Client: What is the target?

Consultant: It is a bacterial protein containing a proteinase inhibitor I42 (chagasin) domain, and this sequence may be just one domain of it: MGEKFKIALDSNPTTGYQWELSEPLDESIVKLIGSEYISDKPITIGSGGVEVWTFEAVGEGETEISMAYVRSWEKDVEPAQSKTLKVTVKNK

Client: And the site?

Consultant: It spans strands carrying Gln18 to Leu21, Leu32 to Tyr37, Glu51, Trp53, Ala68 and Val70, along with Pro13 and loop residues such as Ser72, Trp73, Lys75 and Asp76.

Client: The binder is an antibody Fv, starting from these sequences: VH: EVQLVESGGGLVQPGGSLRLSCAASGFTSIYLEMHWVRQAPGKGLEWVAYINANVGITYYADSVKGRFTISADTSKNTAYLQMNSLRAEDTAVYYCARVDLLTPYKDRALAYWGQGTLVTVSS VL: DIQMTQSPSSLSASVGDRVTITCRASQSIGSYLAWYQQKPGKAPKLLIYSASTLQSGVPSRFSGSRSGTDFTLTISSLQPEDFATYYCQQLYSGPTYTFGQGTKVEIK

This is the structural model for those sequences.
């Protein structure tokens, strides 16, 4: 409870893709704190990196965090990648 | 805690230039996605421009293409609208707006709006 | 560009009336449509997204529906605070996110 945790997701924004939520968070259990992008090194044209998403456990229970790797302006297109993380929060 | 604040509006002569700013706070930091929407006095809403600074994508309404440039500084969580070759018909309140990133990407709409900044283009 | 045609441009109604506003898209936009409310001197406020989903904090008297390219905003029982201008916006086509022309709801 109150613990922050991070999810690392491979990303290359030069391709126009980025990770986005694909399902609502259960905000009684987890809240999004923020995200950041860490470039791969060495930095070159077209190089990628890692999106690091930070969440906070705010309530006891189980939920899933669902993410999609997309160009958000492209409607009705299958995500290039998807990820679901199961989260269990215990009050001990 | 989520806040958008526009600035930079004012009076300018036709043919002049003006730069608007939209400072965002209380949002997740990596996704600086911003819209500019304007409203001429007594008129409806007109979408003007869009930026997704993380992936370097911009779009413009036909009425402003070639004259306006949207940009962003992700380190300051701020978007800008550079307006050149201004015309009387550009007179409007300019709003910045953005989606709620907690809403799934397919369901997003402009959930957050600034207070607006007035641009008046007249002699 | 996708054109969004709202009707009516204005209407007069009394408190308690059922009000219906329509928006027609010039092409298929799926359910990628939002409704906004704007009061004089204020920024627009999001009411409905994805054609029919209420934004958090929006009263249940507001509802949205879709039939093909026709979209409807309904206020089941008009309240004094609902006198405003309403806009639809398509969110399907990425280059342009066009608004309808607006519908002003006035006190009869």
């Amino acid at each position: 409870m109150g613990e922050k945790f991070k999810i690392a997701l491979d990303s290359n924004p030069t391709t126009g893709y980025q990770w986005e939520l694909s399902e609502p968070l259960d905000e009684s259990i987890v809240k999004l704190i923020g995200s950041e992008y860490i470039s791969d090194k060495p930095i070159t044209i077209g190089s990628g990196g890692v999106e690091v998403w930070t969440f906070e456990a705010v309530g006891e229970g189980e939920t899933e965090i669902s993410m999609a790797y997309v160009r958000s302006w492209e409607k009705d297109v299958e995500p290039a990648q998807s990820k679901t993380l199961k989260v269990t929060v215990k009050n001990k | 805690e989520v806040q958008l604040v526009e600035s930079g509006g004012g009076l300018v002569q036709p043919g002049g230039s003006l730069r608007l700013s939209c400072a965002a706070s209380g949002f997740t930091s990596i996704y600086l996605e911003m819209h500019w929407v304007r409203q001429a006095p007594g008129k409806g809403l007109e979408w003007v421009a869009y930026i997704n600074a993380n992936v370097g994508i911009t779009y413009y309404a036909d009425s402003v293409k070639g004259r306006f440039t949207i940009s962003a500084d992700t380190s300051k969580n701020t978007a800008y609208l550079q307006m050149n070759s201004l015309r009387a018909e550009d007179t409007a309140v300019y709003y910045c707006a953005r989606v709620d990133l907690l809403t799934p990407y397919k369901d997003r709409a402009l959930a957050y709006w600034g207070q607006g900044t007035l641009v008046t283009v007249s002699s | 560009d996708i054109q969004m045609t709202q009707s009516p441009s204005s209407l007069s109604a009394s408190v308690g009336d059922r009000v219906t506003i329509t928006c027609r898209a010039s092409q298929s936009i799926g359910s990628y449509l939002a409704w906004y409310q704007q009061k004089p001197g204020k920024a627009p406020k999001l009411l409905i997204y994805s054609a029919s989903t209420l934004q958090s904090g929006v009263p249940s008297r507001f509802s949205g529906s879709r039939s093909g390219t026709d979209f409807t905003l309904t206020i089941s029982s008009l309240q004094p605070e609902d006198f405003a201008t309403y806009y639809c916006q398509q969110l399907y086509s990425g280059p342009t996110y066009t608004f309808g022309q607006g519908t002003k709801v006035e006190i009869k």

Consultant: H: and L: mark its heavy and light chains, each numbered sequentially, while target residues have no prefix. All structures and binding effects here are computed, not measured. Each design is built on and compared with the best so far, the incumbent.

Client: What does L:L91D do?

Consultant: It is predicted to be neutral, so the starting design remains the incumbent. This CDR-L3 residue hydrogen-bonds to Lys75 through its backbone, which leucine and aspartate can both do. The new negative charge forms no salt bridge here.

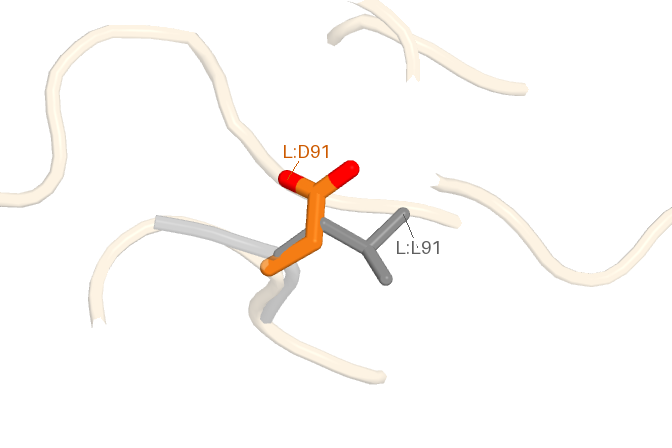
L:L91D is shown with the old side chain gray and the new one orange; target residues are blue in close-ups, though none is near enough to appear here. Throughout, dashed lines are the polar contacts of just the one model drawn; a bond that most other predictions lack is treated as absent in the text.

Client: How about H:Y31D, H:N52D and H:Y59R?

Consultant: That design is predicted to bind much worse, and has no reliable pose. In the incumbent, H:Tyr31 lies against Gln18 and Trp53 and hydrogen-bonds to Glu51 and the Trp19 backbone. H:Asn52 bonds to Gln18, and H:Tyr59 grazes Trp73. Trading a ring for added acids near Glu20 and Glu51 may be costly, but that is inference.

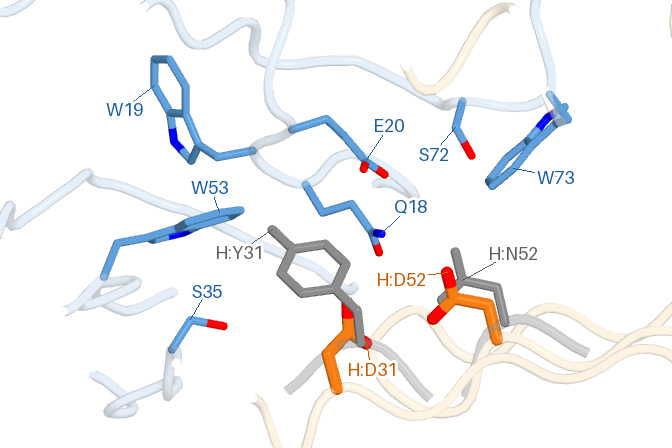
H:Y31D and H:N52D are laid onto the incumbent's pose, near Gln18, Trp19, Glu20 and Trp53.

Client: And H:Y31P with H:Y105H?

Consultant: The pair is predicted to weaken binding. H:Pro31 keeps only the Trp53 contact. In CDR-H3, H:Tyr105 rests on Glu20, Ser22, Ala68, Val70 and Ser72 and pairs backbones with Leu21, whereas histidine finds no stable contact. The pose shifts, plausibly because both anchors loosen.

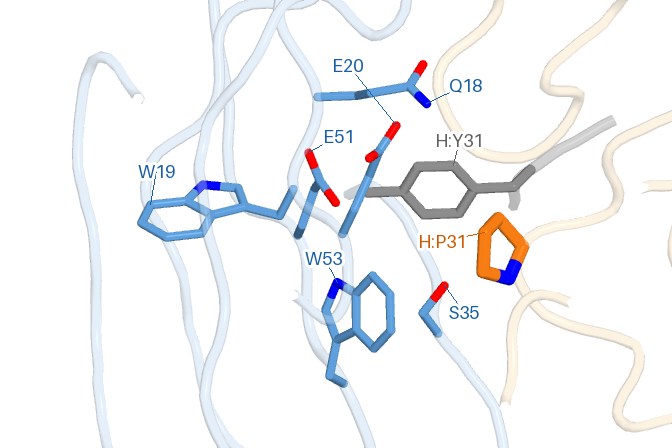
H:Y31P is shown with Gln18, Trp19, Glu51 and Trp53.

Client: What about H:Y59H and H:Y105R?

Consultant: They are predicted to be deleterious. H:His59 settles against Trp73, but H:Arg105 retains only Val70, losing the Leu21 backbone bond as the binder shifts. A flexible, charged chain seems a poor substitute for a flat ring on this partly nonpolar patch.

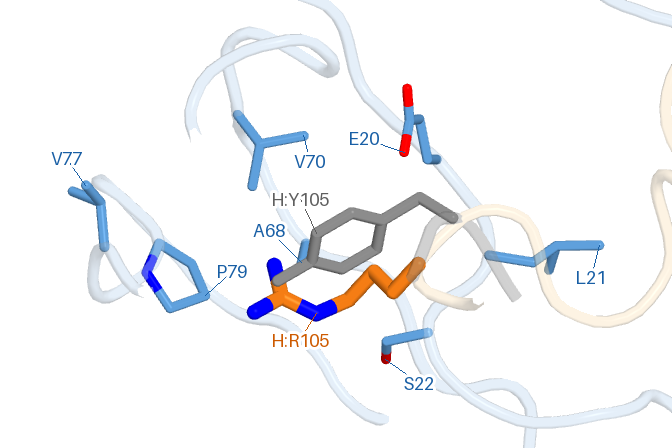
H:Y105R is shown with Glu20, Leu21, Ala68 and Val70.

Client: What happens with H:N54H and H:R108K?

Consultant: This design is predicted to bind better and becomes the incumbent. In CDR-H2, H:Asn54 only brushes Pro13 and Gln18, while histidine lays its ring against Pro13 and Tyr37. H:Lys108 preserves the arginine's salt bridge to Glu20, and H:Thr28 gains hydrogen bonds to the Ile33 and Ser35 backbones. The added ring packing is a likely contributor, though the mutations are not separated.

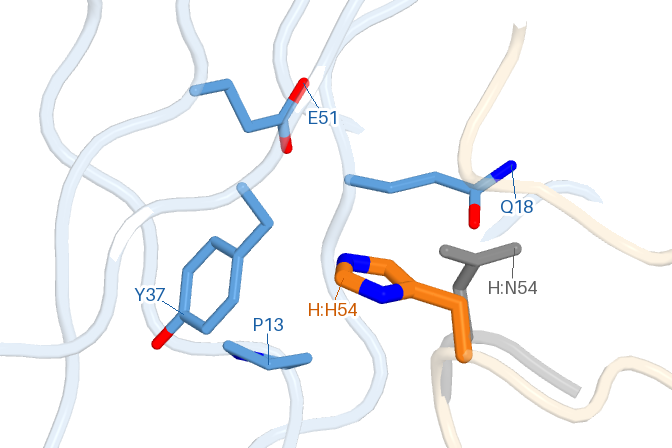
H:N54H is shown with Pro13, Gln18, Tyr37 and Glu51.

Client: How do H:I30M, H:Y31W and H:Y105K fare?

Consultant: They are predicted to diminish binding sharply. H:Met30 adds contact with Ser35, but H:Trp31 gives up Gln18 and the tyrosine's hydrogen bonds. H:Lys105 reaches Glu20 and Ser72 while losing Ala68, Val70 and the Leu21 bond. The losses at the two tyrosine positions probably outweigh the gain.

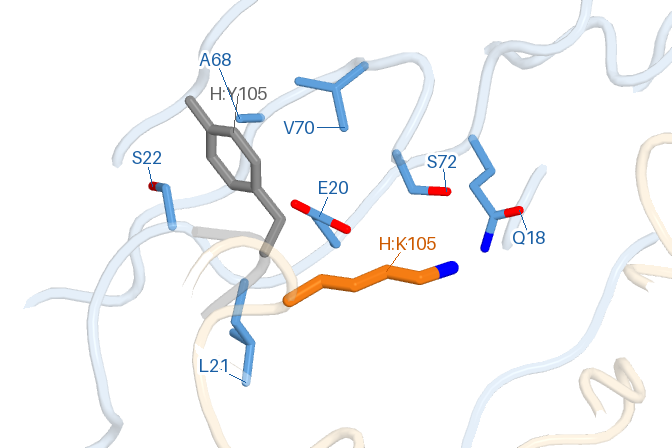
H:Y105K is shown with Glu20, Leu21, Ala68, Val70 and Ser72.

Client: What about H:I57N, L:L91D and L:Y97L?

Consultant: Together they are predicted to strengthen binding, and all three carry forward. H:Asn57 relinquishes the isoleucine's contact with Trp73, but L:Leu97 fits against that ring, which the tyrosine hardly reaches. L:Asp91, H:His35 and H:Tyr50 also close around Trp73, with H:Tyr50 adding a hydrogen bond. L:Asp91 now forms a salt bridge with Lys75, absent when that mutation comes alone, so its value seems to depend on its neighbours.

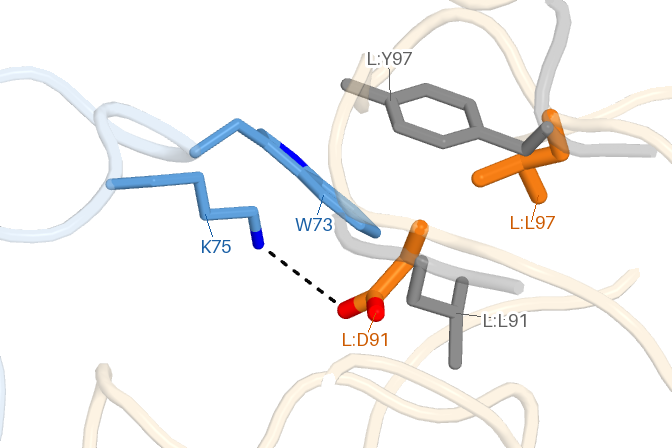
L:L91D and L:Y97L are shown with Trp73 and Lys75.

Client: And H:V99N with L:Y92K?

Consultant: That design is predicted to bind worse. L:Lys92 makes a salt bridge to Asp76, where tyrosine merely skims Lys75, but the bridge between L:Asp91 and Lys75 disappears. Polar H:Asn99 lacks the valine's contact with Trp73, and H:His35 and L:Leu97 lose theirs too. The new charge pair apparently cannot repay a loosened pocket.

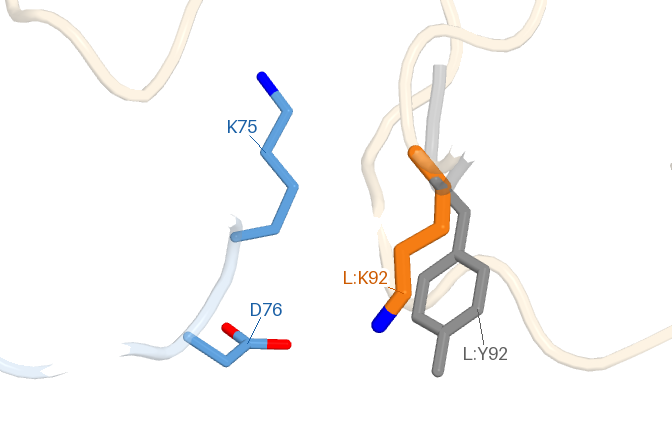
L:Y92K is shown with Lys75 and Asp76.

Client: What does H:L101I do?

Consultant: It is predicted to boost binding, giving a new incumbent. Leucine at this CDR-H3 position scarcely meets Leu21, whereas isoleucine nestles against Leu32 and Trp53. The two are equal in size and similarly hydrophobic, so the benefit probably comes from shape, with isoleucine branching nearer the backbone.

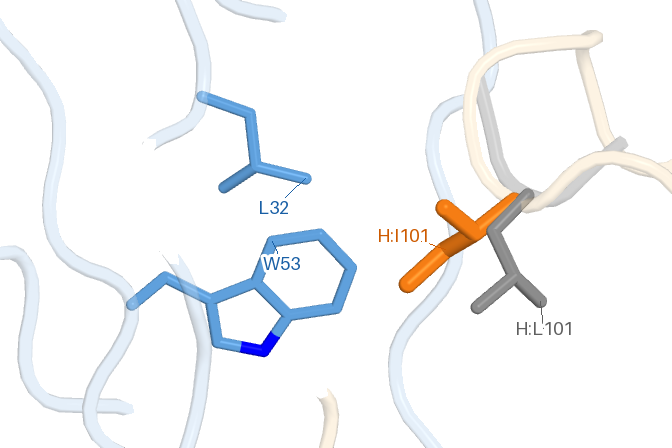
H:L101I is shown with Leu32 and Trp53.

Client: How about H:E33Q and L:G94L?

Consultant: The combination is predicted to be strongly deleterious. H:Glu33 hydrogen-bonds to Ser72, while glutamine only brushes Gln18. L:Leu94 reaches Trp73 and Lys75, far more than the glycine does, yet H:His35 loses its packing on Trp73 and H:Tyr50 its hydrogen bond. The added bulk may disturb the pocket, or the lost Ser72 bond may matter more.

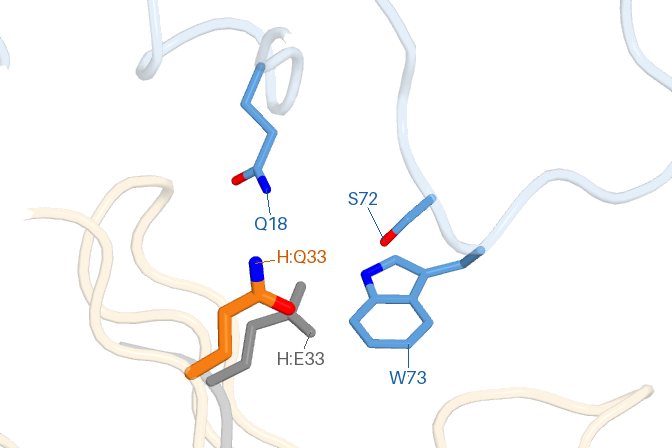
H:E33Q is shown with Gln18, Ser72 and Trp73.

Client: And H:S29Q, H:I30Q and H:P104I?

Consultant: These are predicted to weaken binding greatly. H:Gln29 gains Leu32, and H:Gln30 makes backbone bonds with Ile33 and Ser35, but the isoleucine's packing along Ser35, Glu36, Tyr37 and Glu51 is gone. H:Ile104 leaves the stretch from Ser22 to Pro24 that the compact proline covers. The pose moves, suggesting that these nonpolar contacts help seat both loops.

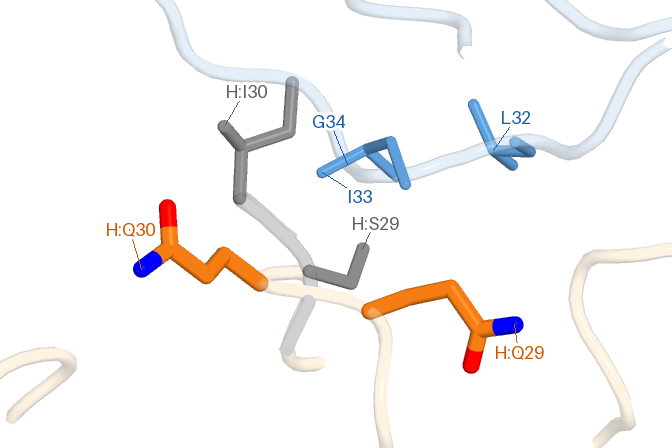
H:I30Q and H:S29Q are shown with Leu32, Ile33 and Gly34, with the incumbent laid onto the new pose.

Client: What happens with H:I30N, H:Y105V and H:K108E?

Consultant: The design is predicted to bind far worse, with no dependable pose to inspect. It replaces the packing side chains H:Ile30 and H:Tyr105, as well as H:Lys108, which engages Glu20, Ser72 and Trp73. A glutamate there would be expected to repel Glu20, but the blame cannot be divided.

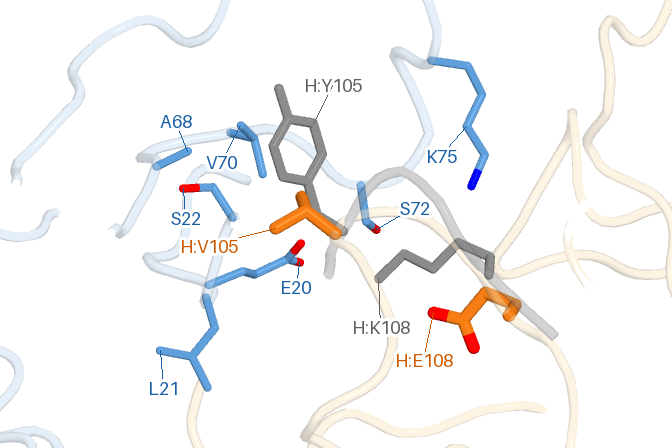
H:Y105V and H:K108E are shown with Glu20, Ala68, Val70 and Ser72.

Client: What about H:H54N and L:L97Y?

Consultant: Restoring these starting residues is predicted to diminish binding greatly. H:Asn54 gives up the packing on Pro13 and Tyr37. L:Tyr97 touches Trp73, but H:Val99 and L:Asp91 no longer do. This supports histidine and leucine as a pair without showing which matters more.

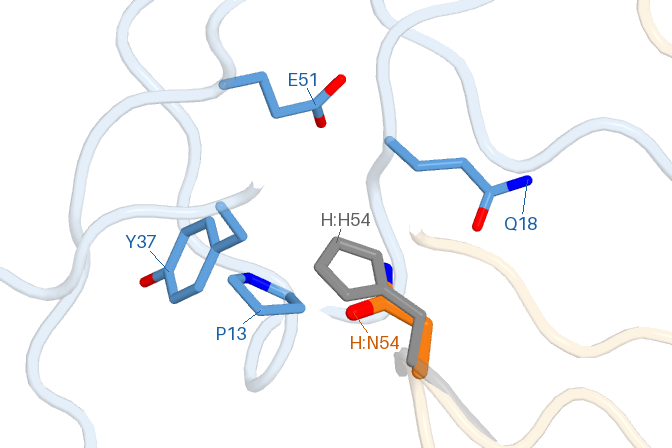
H:H54N is shown with Pro13, Gln18, Tyr37 and Glu51.

Client: How do H:Y50M, H:L102R and L:Y32I fare?

Consultant: They are predicted to be highly deleterious. H:Met50 loses the tyrosine's packing and hydrogen bond with Trp73, and other pocket residues let go too. L:Ile32 keeps Lys75 but has no hydroxyl for Asp76. H:Arg102 still touches Leu32, though it brings charge to a nonpolar neighbour.

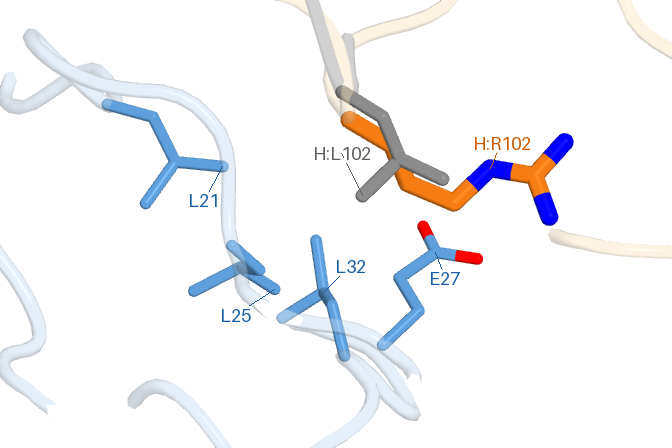
H:L102R is shown with Leu21, Leu25, Glu27 and Leu32.

Client: And H:Y50R, H:Y105F and L:Y92F?

Consultant: This design is predicted to bind much worse. H:Arg50 trades Trp73 for a hydrogen bond to Ser72, H:Phe105 holds no lasting contact, and L:Phe92 leans on Lys75. The pose shifts and CDR-H1 loses its backbone bonds to Ser35. With so much moving, the missing hydroxyl at H:105 cannot be singled out.

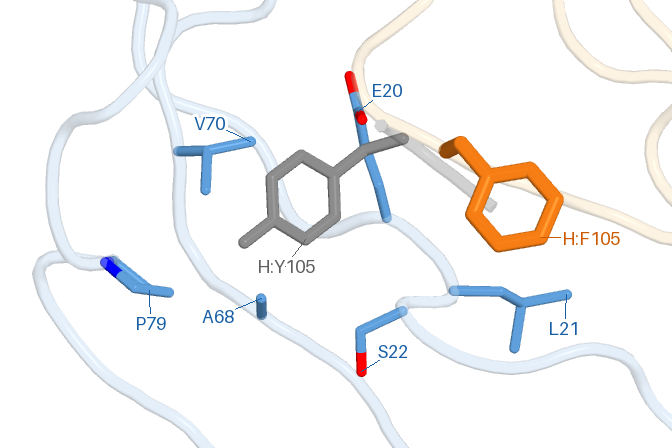
H:Y105F is shown with Glu20, Leu21, Ala68 and Val70.

Client: What about H:V55L with L:D91Y?

Consultant: The pair is predicted to weaken binding. H:Leu55 adds Gln18 to the valine's contacts with Pro13 and Gly16. L:Tyr91 keeps the backbone bond to Lys75 but forfeits the salt bridge and the Trp73 contact, which seems the likelier cost. H:Ile101 also slips off Leu32.

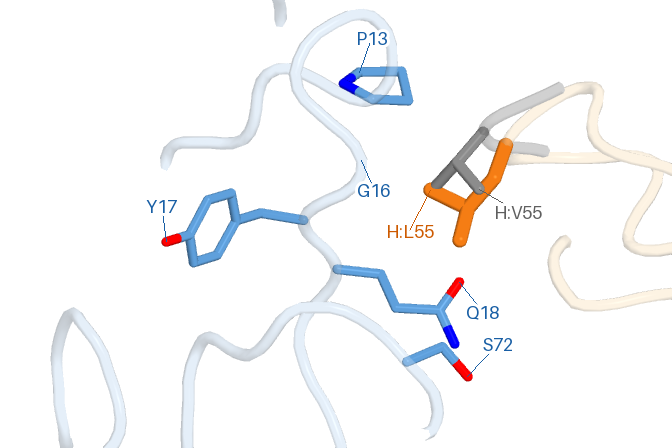
H:V55L is shown with Pro13, Gly16 and Gln18.

Client: What does L:L97F do?

Consultant: On its own it is predicted to diminish binding sharply. Phenylalanine still meets Trp73, but H:Val99 loses that ring, L:Tyr32 its packing on Asp76, and H:Ile30 a bond to Ser35. As with tyrosine here, a rigid aromatic ring may fit the pocket less well than leucine.

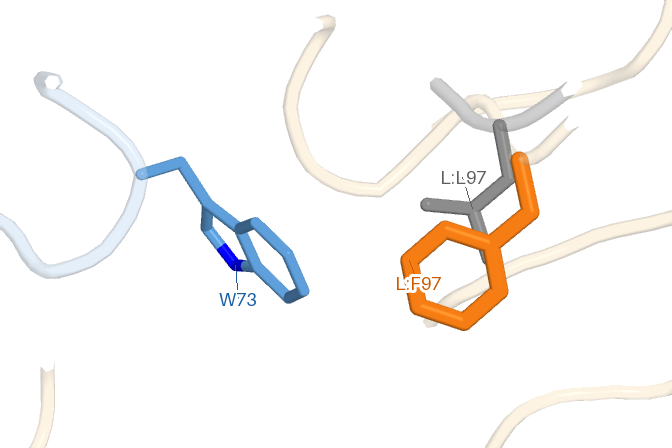
L:L97F is shown with Trp73.

Client: How about H:T28R and L:Y32F?

Consultant: That design is predicted to bind far worse. H:Arg28 keeps the backbone pairing with Ser35 but loses the threonine's bond to Ile33. L:Phe32 stays on Lys75 and loses Asp76, although L:Tyr92 picks up a bond there. Each mutation removes a hydrogen-bonding hydroxyl, and either loss could matter.

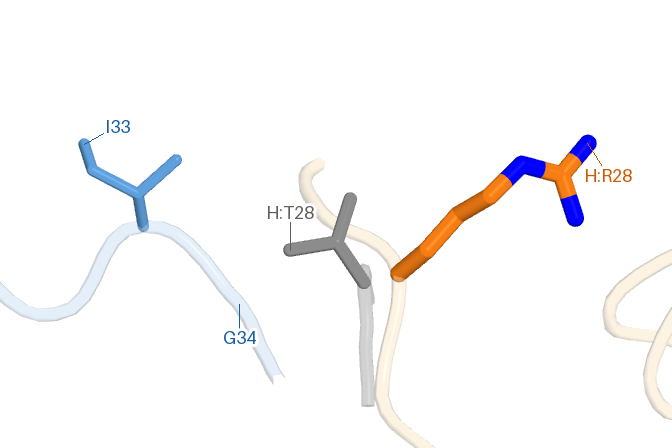
H:T28R is shown with Ile33 and Gly34.

Client: Which design is best overall?

Consultant: The one carrying H:N54H, H:I57N, H:L101I, H:R108K, L:L91D and L:Y97L. It has a confidently modelled interface and is predicted to bind far better than the start: VH: EVQLVESGGGLVQPGGSLRLSCAASGFTSIYLEMHWVRQAPGKGLEWVAYINAHVGNTYYADSVKGRFTISADTSKNTAYLQMNSLRAEDTAVYYCARVDILTPYKDKALAYWGQGTLVTVSS VL: DIQMTQSPSSLSASVGDRVTITCRASQSIGSYLAWYQQKPGKAPKLLIYSASTLQSGVPSRFSGSRSGTDFTLTISSLQPEDFATYYCQQDYSGPTLTFGQGTKVEIK

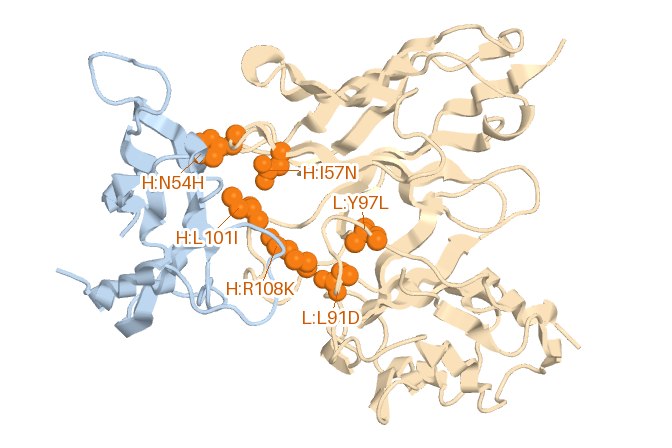
The whole final complex is shown with the target pale blue, the binder pale orange and the changed side chains as orange spheres.

Client: What does this target want from a binder?

Consultant: The predictions favor a snug pocket around Trp73, lined by H:His35, H:Tyr50, H:Val99, L:Pro95 and an aliphatic L:Leu97. They favor complementary charges, with an acid at L:91 for Lys75 and a base at H:108 for Glu20. Along the strands, they favor branched nonpolar side chains at H:30 and H:101, a histidine ring at H:54, and tyrosines at H:31 and H:105, with proline at H:104. Hydroxyls at H:28 and L:32 supply bonds to Ile33 and Asp76.

They disfavor aromatic rings at L:97, acid at H:108, polar replacements for packing residues, and new contacts that come at the expense of the Trp73 pocket. Most of these preferences are inferred from combined mutations; the clearest individual evidence is for H:Ile101 and L:Leu97.